# Fitting a nanobody to an Agathobaculum DUF5655 protein

The site on this DUF5655 domain-containing protein from Agathobaculum posed a problem of mixed chemistry. Its helices and loops set oily side chains among acidic and basic ones, so a binder had to cover nonpolar surface without stranding polar groups away from water. All structures and binding outcomes described here were predicted by computation, and none was measured.

Target sequence: MPDFTNIDAMQFFDCRPRELALYQDFERKVCAACPDTHIRVQKTQITFANRHGFAFVSLPRRKVQQPTIVVSFGLSYRVDSPRIWVATEPYPNRWTHHMLVSDETQLDDELMGWIKEAAAFAAAK

Starting nanobody: DVQLVESGGGLVQAGGSLRLSCAASGFTSNDSASYWGRQAPGKGREWVSGIGWDGSNIAYASSVKGRFTISRDNAKNTLYLQMNNLKPEDTALYYCARFGGGPRRPLYWGQGTQVTVSS

The two are predicted to dock like this:
Amino acid sequence: MPDFTNIDAMQFFDCRPRELALYQDFERKVCAACPDTHIRVQKTQITFANRHGFAFVSLPRRKVQQPTIVVSFGLSYRVDSPRIWVATEPYPNRWTHHMLVSDETQLDDELMGWIKEAAAFAAAK
Amino acid sequence: DVQLVESGGGLVQAGGSLRLSCAASGFTSNDSASYWGRQAPGKGREWVSGIGWDGSNIAYASSVKGRFTISRDNAKNTLYLQMNNLKPEDTALYYCARFGGGPRRPLYWGQGTQVTVSS
Repeated sequence: MPDFTNIDAMQFFDCRPRELALYQDFERKVCAACPDTHIRVQKTQITFANRHGFAFVSLPRRKVQQPTIVVSFGLSYRVDSPRIWVATEPYPNRWTHHMLVSDETQLDDELMGWIKEAAAFAAAK
Repeated sequence: DVQLVESGGGLVQAGGSLRLSCAASGFTSNDSASYWGRQAPGKGREWVSGIGWDGSNIAYASSVKGRFTISRDNAKNTLYLQMNNLKPEDTALYYCARFGGGPRRPLYWGQGTQVTVSS
């Protein structure tokens, strides 16, 4: 059987080619920035992990005007940036940030910097 | 009897164009996205382009963006890939793929059509 790379991700995005393309760009960049990463496709999110999950991709729960993925990452502090759509503190000194991505140019060095910090934070646990 | 049959491949000089077709039959619904993938000799299978069931939600791999155009004609149950400004690195066996309907949503694909781009 011929295999498209990452069939689980194709099923996760469930007929959403644009979101899939954004996800694949994100995946490629995370794996380049964080070489020890393994990926788990779950029912409602895709998890990027080393010893622990450090970044996540999901679909918006509410309607959006254009194809969009939600990128989430955990840090010990709250990022002060208009790019962060929602930030929550589910545990003391553990902040989960959520960012909306609808265009490839948003997968930039600033985001990858936050992802690398998140990976380092997860690895130290 | 689900079937996907690709056609339109061939030999073309660099800079040329080809139009691939993928005829679908045996699907019970028309509510799934469709995709083109390709496999070059000695390489893994590469995602190329996808299009939503209604012709919207279109995406391309970065290596083909601006050169390839995906489209579909639901009345003819046919998926297309217009390939312009072809390069030798586009040489590959091109496959179309489509999810089936229903809760399991299996992925189906065809046997492929060969595209060879000479320098």

Numbering runs sequentially along each chain and follows no antibody scheme. In the starting model, binder residues A33, N57 and A59 lay along the target's C15 to E19 stretch, while Y35, W47, F99 and L107 met a patch including target F4 and M10. Each step was compared with the parent sequence, meaning the best design up to that point.

Step 1. Variant A33W with R105H behaved in the model as a severely compromised binder. In the parent, A33 of CDR1 rested against target C15 and P17, and R105 of CDR3 formed a salt bridge with target D14. The variant could not be placed reliably. Crowding by tryptophan or loss of the positive charge could have been responsible.

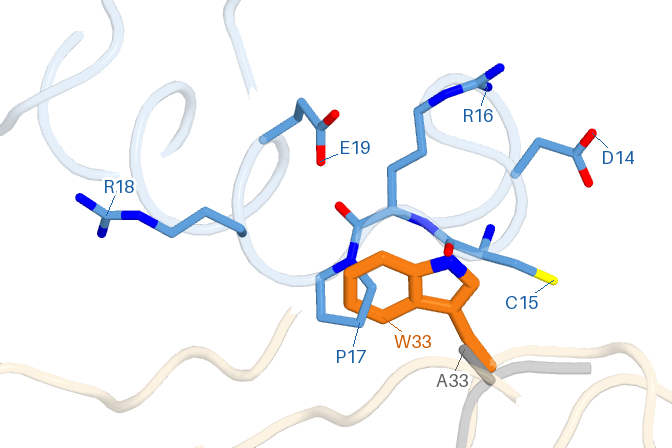
A33W overlaid on the parent's pose near target D14 to E19, with the old side chain gray, the new one orange and target residues blue. These views use one predicted model apiece and draw its polar contacts as dashes; the text goes by what most predictions agree on, which may be fewer bonds.

Step 2. When F99Y was introduced, the predicted verdict was weaker binding. F99 in CDR3 had leaned on target M10 and Q11. Tyrosine touched Q11 and D14 and hydrogen-bonded to the M10 backbone, so the contacts alone did not explain the decline. Drawing its hydroxyl out of water may have cost more than the bond repaid.

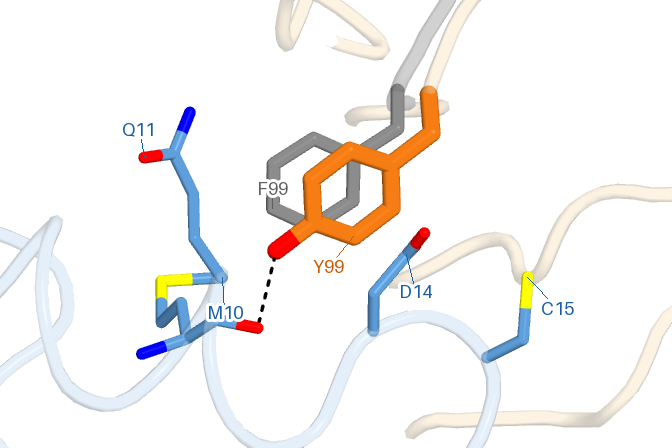
F99Y beside target M10, Q11, D14 and C15.

Step 3. Next came Y35F with N57W, and predicted binding worsened sharply. Binder Y35 had covered target M10 and P17. N57 in CDR2 had lain against target R16, P17 and R18, hydrogen-bonding to E19 and the R18 backbone. No dependable complex emerged. Tryptophan probably could not reproduce that compact polar fit, although this pair did not isolate its effect.

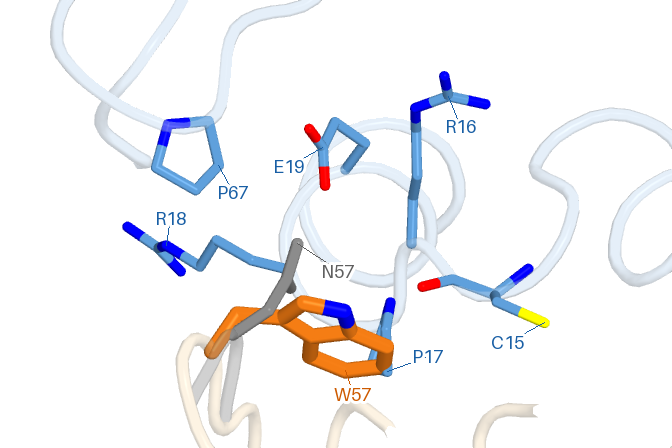
N57W overlaid on the parent's pose near target C15 to E19.

Step 4. N57Q with A59Q gave a binder likely far looser than the parent sequence. Alongside N57 and its hydrogen bonds, the small A59 had fitted against target P17 and R18. The variant's position on the target was uncertain. Glutamine lengthened both side chains, which may have misplaced the amide at 57 or overfilled the space at 59.

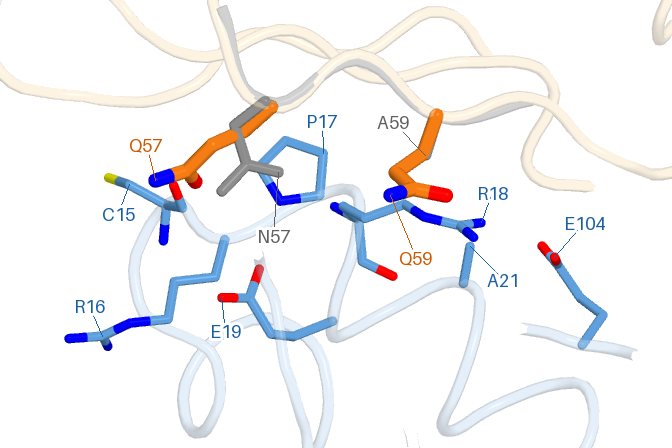
N57Q and A59Q overlaid on the parent's pose near target P17, R18, E19 and A21.

Step 5. Variant S32T with N57I was modelled as a much poorer binder. S32 in CDR1 had only grazed target C15, and no trustworthy arrangement was found for the new residues. Isoleucine's side chain cannot make asparagine's hydrogen bonds, so N57I seemed the likelier cause. The starting sequence remained the parent.

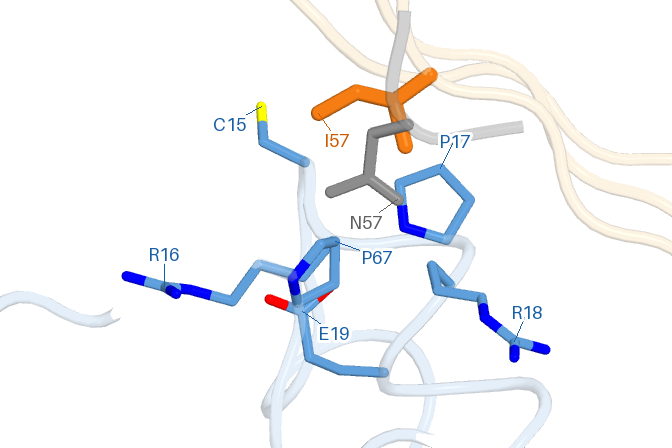
N57I with target C15 to E19 and P67.

Step 6. With S29D and G52T introduced, the computed verdict was improvement. Binder position 29 made no lasting contact before or after. G52 had scarcely reached target P17, whereas threonine settled against C15 and P17, plausibly filling a gap. Elsewhere, the backbones of binder R104 and R105 gained hydrogen bonds to target Q11, while binder A33 lost contact with C15 and Y35 with P17. Both substitutions were carried forward.

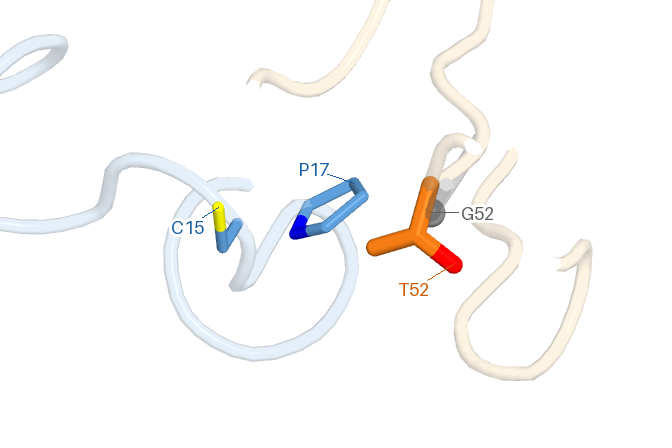
G52T beside target C15 and P17.

Step 7. The next substitution was S32Y, and predicted binding improved. In the new parent, S32 hydrogen-bonded to target D14. Tyrosine gave up that bond and merely brushed target C15, and binder A33 lost its contact with P17. These changes offered no clear reason for the gain. S32Y joined the parent sequence.

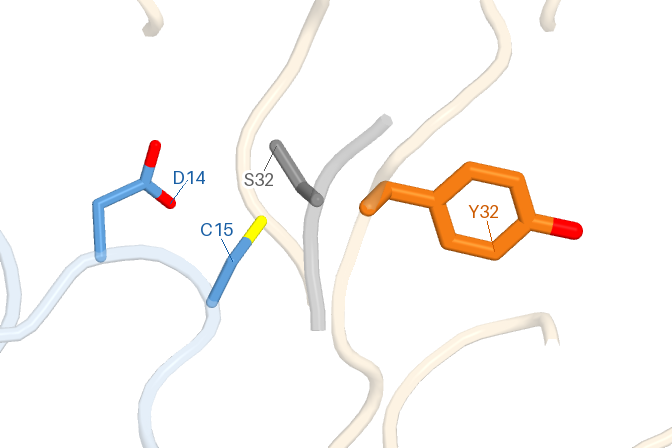
S32Y beside target D14 and C15.

Step 8. Y35M with I51P yielded a binder expected to be much weaker than its parent. Y35 had rested on target M10, and I51 had been at the fringe of P17. The variant had no credible docked position. Proline may have distorted the backbone leading into CDR2, or the ring at 35 may have been missed.

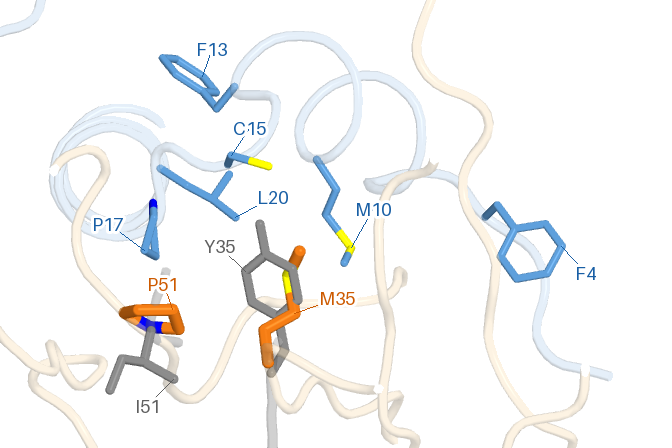
Y35M and I51P with target residues including F4, M10 and P17.

Step 9. Variant Y35F with I58W behaved in the prediction as an improved binder. F35 kept the contact with target M10 and added F4, nonpolar company that should suit a ring without a hydroxyl. At binder position 58, a glancing contact with target R18 extended to P17, and framework W47 traded target Q24 for P17. Both substitutions were kept, with their separate effects unknown. The result also cast suspicion on N57W in step 3, although the parent had changed since then.

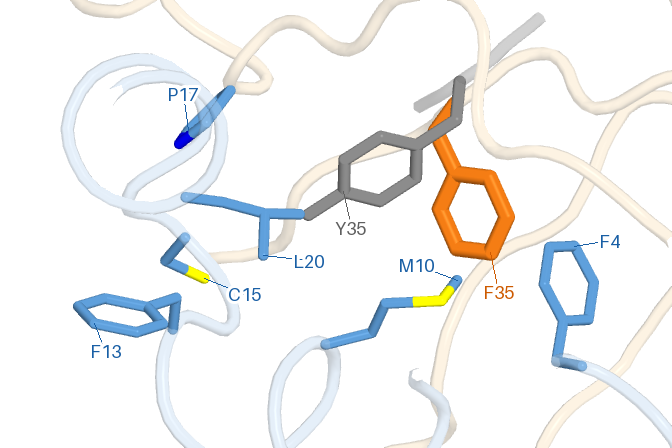
Y35F among target F4, M10, F13, C15, P17 and L20.

Step 10. When N57V was introduced, the modelled verdict was severe impairment. Valine still touched target P17 and R18, but the hydrogen bonds to E19 and the R18 backbone were gone. The nanobody shifted, and its F35 and R45 lost contact with target F4. This lone substitution suggested that asparagine's short amide held the interface in register, consistent with the earlier pairs that replaced it.

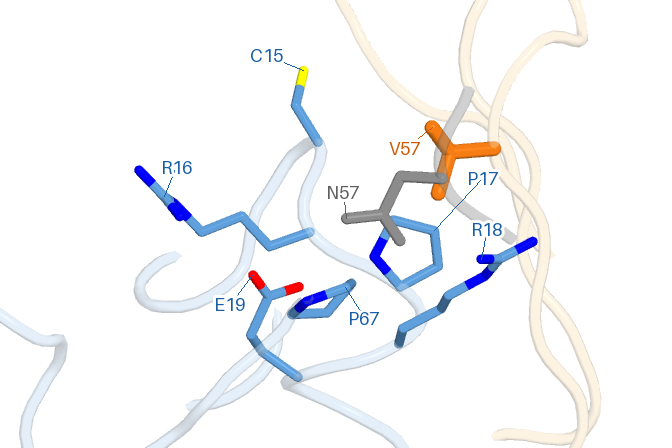
N57V with target C15 to E19 and P67.

Step 11. Then came F35H with F99I, and predicted binding held about level. H35 kept target M10 and exchanged F4 for P17. F99 had spanned target I7, M10, Q11 and D14, whereas isoleucine reached only M10. Binder W47 and Y95 also lost packing, and R104 its bond to Q11. The contacts did not explain why so little changed overall, and the parent sequence was retained.

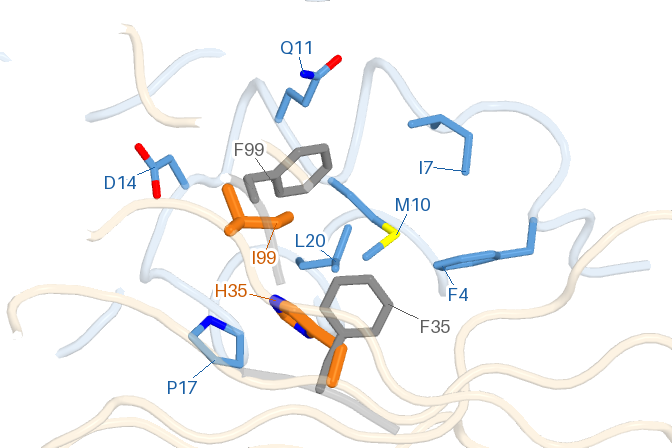
F35H and F99I with target residues including F4, I7, M10 and P17.

Step 12. R104K produced a binder likely on par with the parent sequence. R104 had bonded to target Q11 through its backbone, while lysine made only a faint contact there. The swap preserved a long, positive side chain, and that particular bond appeared dispensable. R104K was not carried forward.

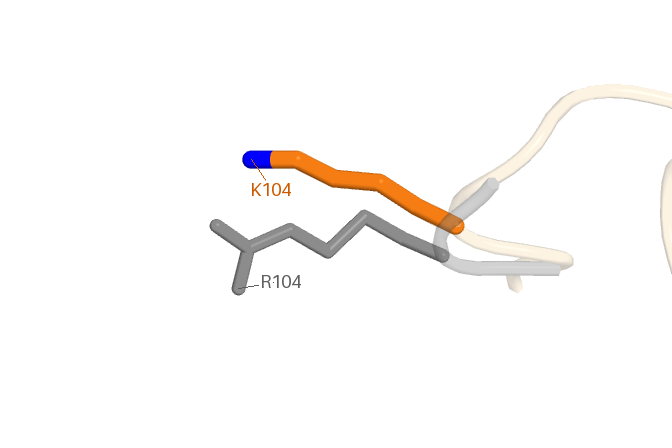
R104K, with no target residue near enough to be drawn.

Step 13. Variant F35V with L107M was computed to be a compromised binder. V35 still met target M10 but no longer reached F4. In CDR3, M107 kept leucine's contact with F4 and added M10, while the R105 backbone lost its bond to target Q11. Methionine's added reach may not have made up for the missing ring at 35.

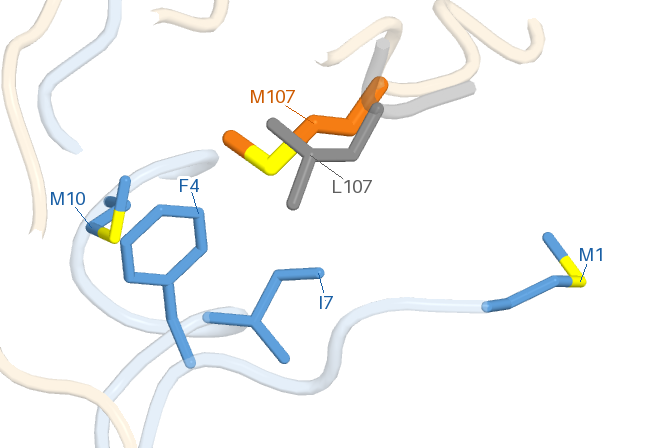
L107M beside target M1, F4, I7 and M10.

Step 14. Once T52Y and L107N were introduced, the prediction was far weaker binding. Y52 kept target C15 but lost P17, and N107 left F4 for a marginal contact with Q11. Binder Y95 also came off F4, and the CDR3 backbone bonds to Q11 disappeared. Excess bulk at 52 and a polar group at 107 were both plausible causes.

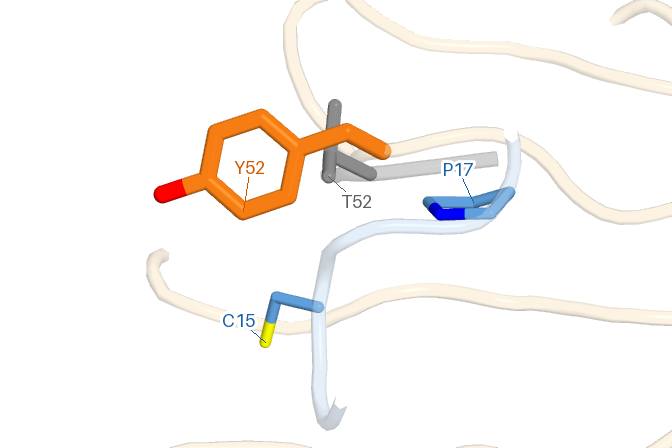
T52Y beside target C15 and P17.

Step 15. For Y32V, the predicted consequence was worse binding. Tyrosine had skimmed target C15, and valine sat just as lightly by D14 and C15. Neighbouring binder A33, which touched C15 in this parent, lost that contact. Tyrosine may have helped indirectly by shaping CDR1, since its own contacts explained little.

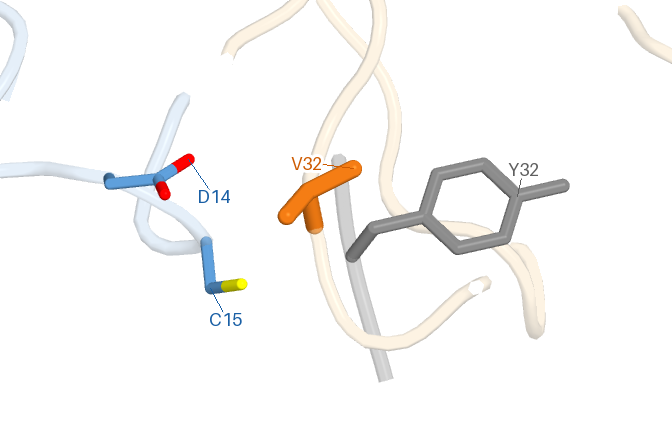
Y32V beside target D14 and C15.

Step 16. T52D with W58I left a binder likely much looser than its parent. Aspartate hardly engaged target C15 and P17, where threonine had fitted closely, and I58 kept only a light touch on R18. Binder A33, W47 and F99 lost contacts, though W47 and L107 gained others. A charge probably suited the nonpolar C15 and P17 poorly, but the reversal at 58 may have contributed.

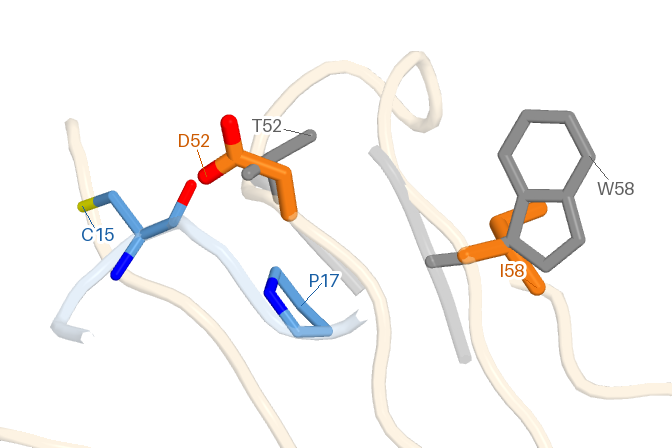
T52D and W58I with target C15 and P17.

Step 17. Variant D31K with T52Y behaved in the model as a greatly weakened binder. K31 lost the slight contact that aspartate had made with target C15. Y52 sat only loosely against C15 and P17, and binder F99 withdrew from target I7 and D14. Tyrosine again seemed too large for threonine's niche, although it was never tested alone.

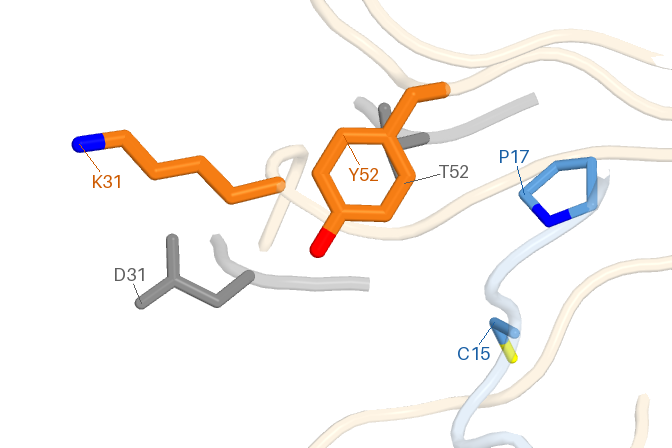
D31K and T52Y with target C15 and P17.

Step 18. With A33S and L107D in place, the computed verdict was a steep loss of binding. A33 had touched target C15 and L107 had covered F4, but the variant could not be positioned with confidence. Both substitutions put polar groups at nonpolar contacts, and a carboxylate beside F4 was plausibly the costlier one. Neither was kept.

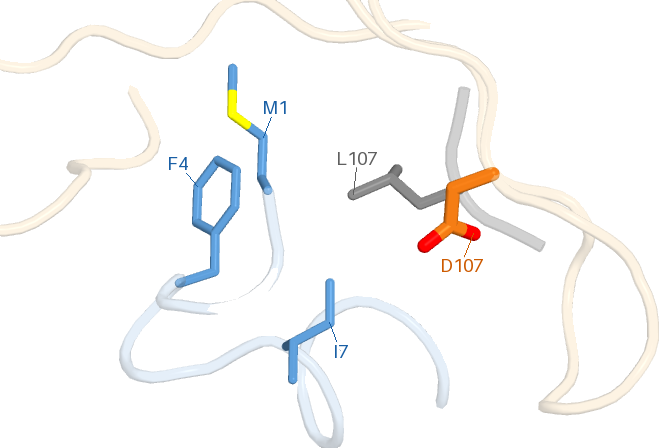
L107D overlaid on the parent's pose near target M1, F4 and I7.

The best design overall came from step 9 and carried S29D, S32Y, Y35F, G52T and I58W. It was predicted to bind far better than the start, with a confidently modelled interface.

Final nanobody: DVQLVESGGGLVQAGGSLRLSCAASGFTDNDYASFWGRQAPGKGREWVSGITWDGSNWAYASSVKGRFTISRDNAKNTLYLQMNNLKPEDTALYYCARFGGGPRRPLYWGQGTQVTVSS

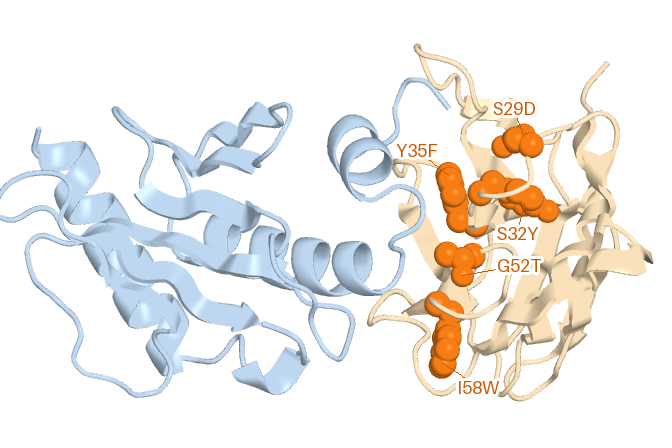
The final complex, with the target pale blue, the binder pale orange and side chains that differ from the start as orange spheres.

Around target F4 and M10, the predictions favored nonpolar cover from binder F35, F99 and L107, supported by framework W47 and Y95. A ring appeared useful at 35, where histidine was tolerated together with isoleucine at 99. Along target C15 to E19, they favored compact side chains: alanine at 33 and 59, threonine at 52 and, most clearly, hydrogen-bonding asparagine at 57. Tyrosine was preferred at 32 despite little direct contact. Salt bridges from binder R45, K65 and R105 to target D3, E104 and D14, respectively, accompanied this packing, as did CDR3 backbone bonds to Q11.

The predictions argued directly against replacing N57 or adding a hydroxyl to F99. On the less certain evidence of paired substitutions, they also disfavored bulk at 33, 52 or 59, a negative charge at 52, proline at 51, and a polar or charged side chain at 107.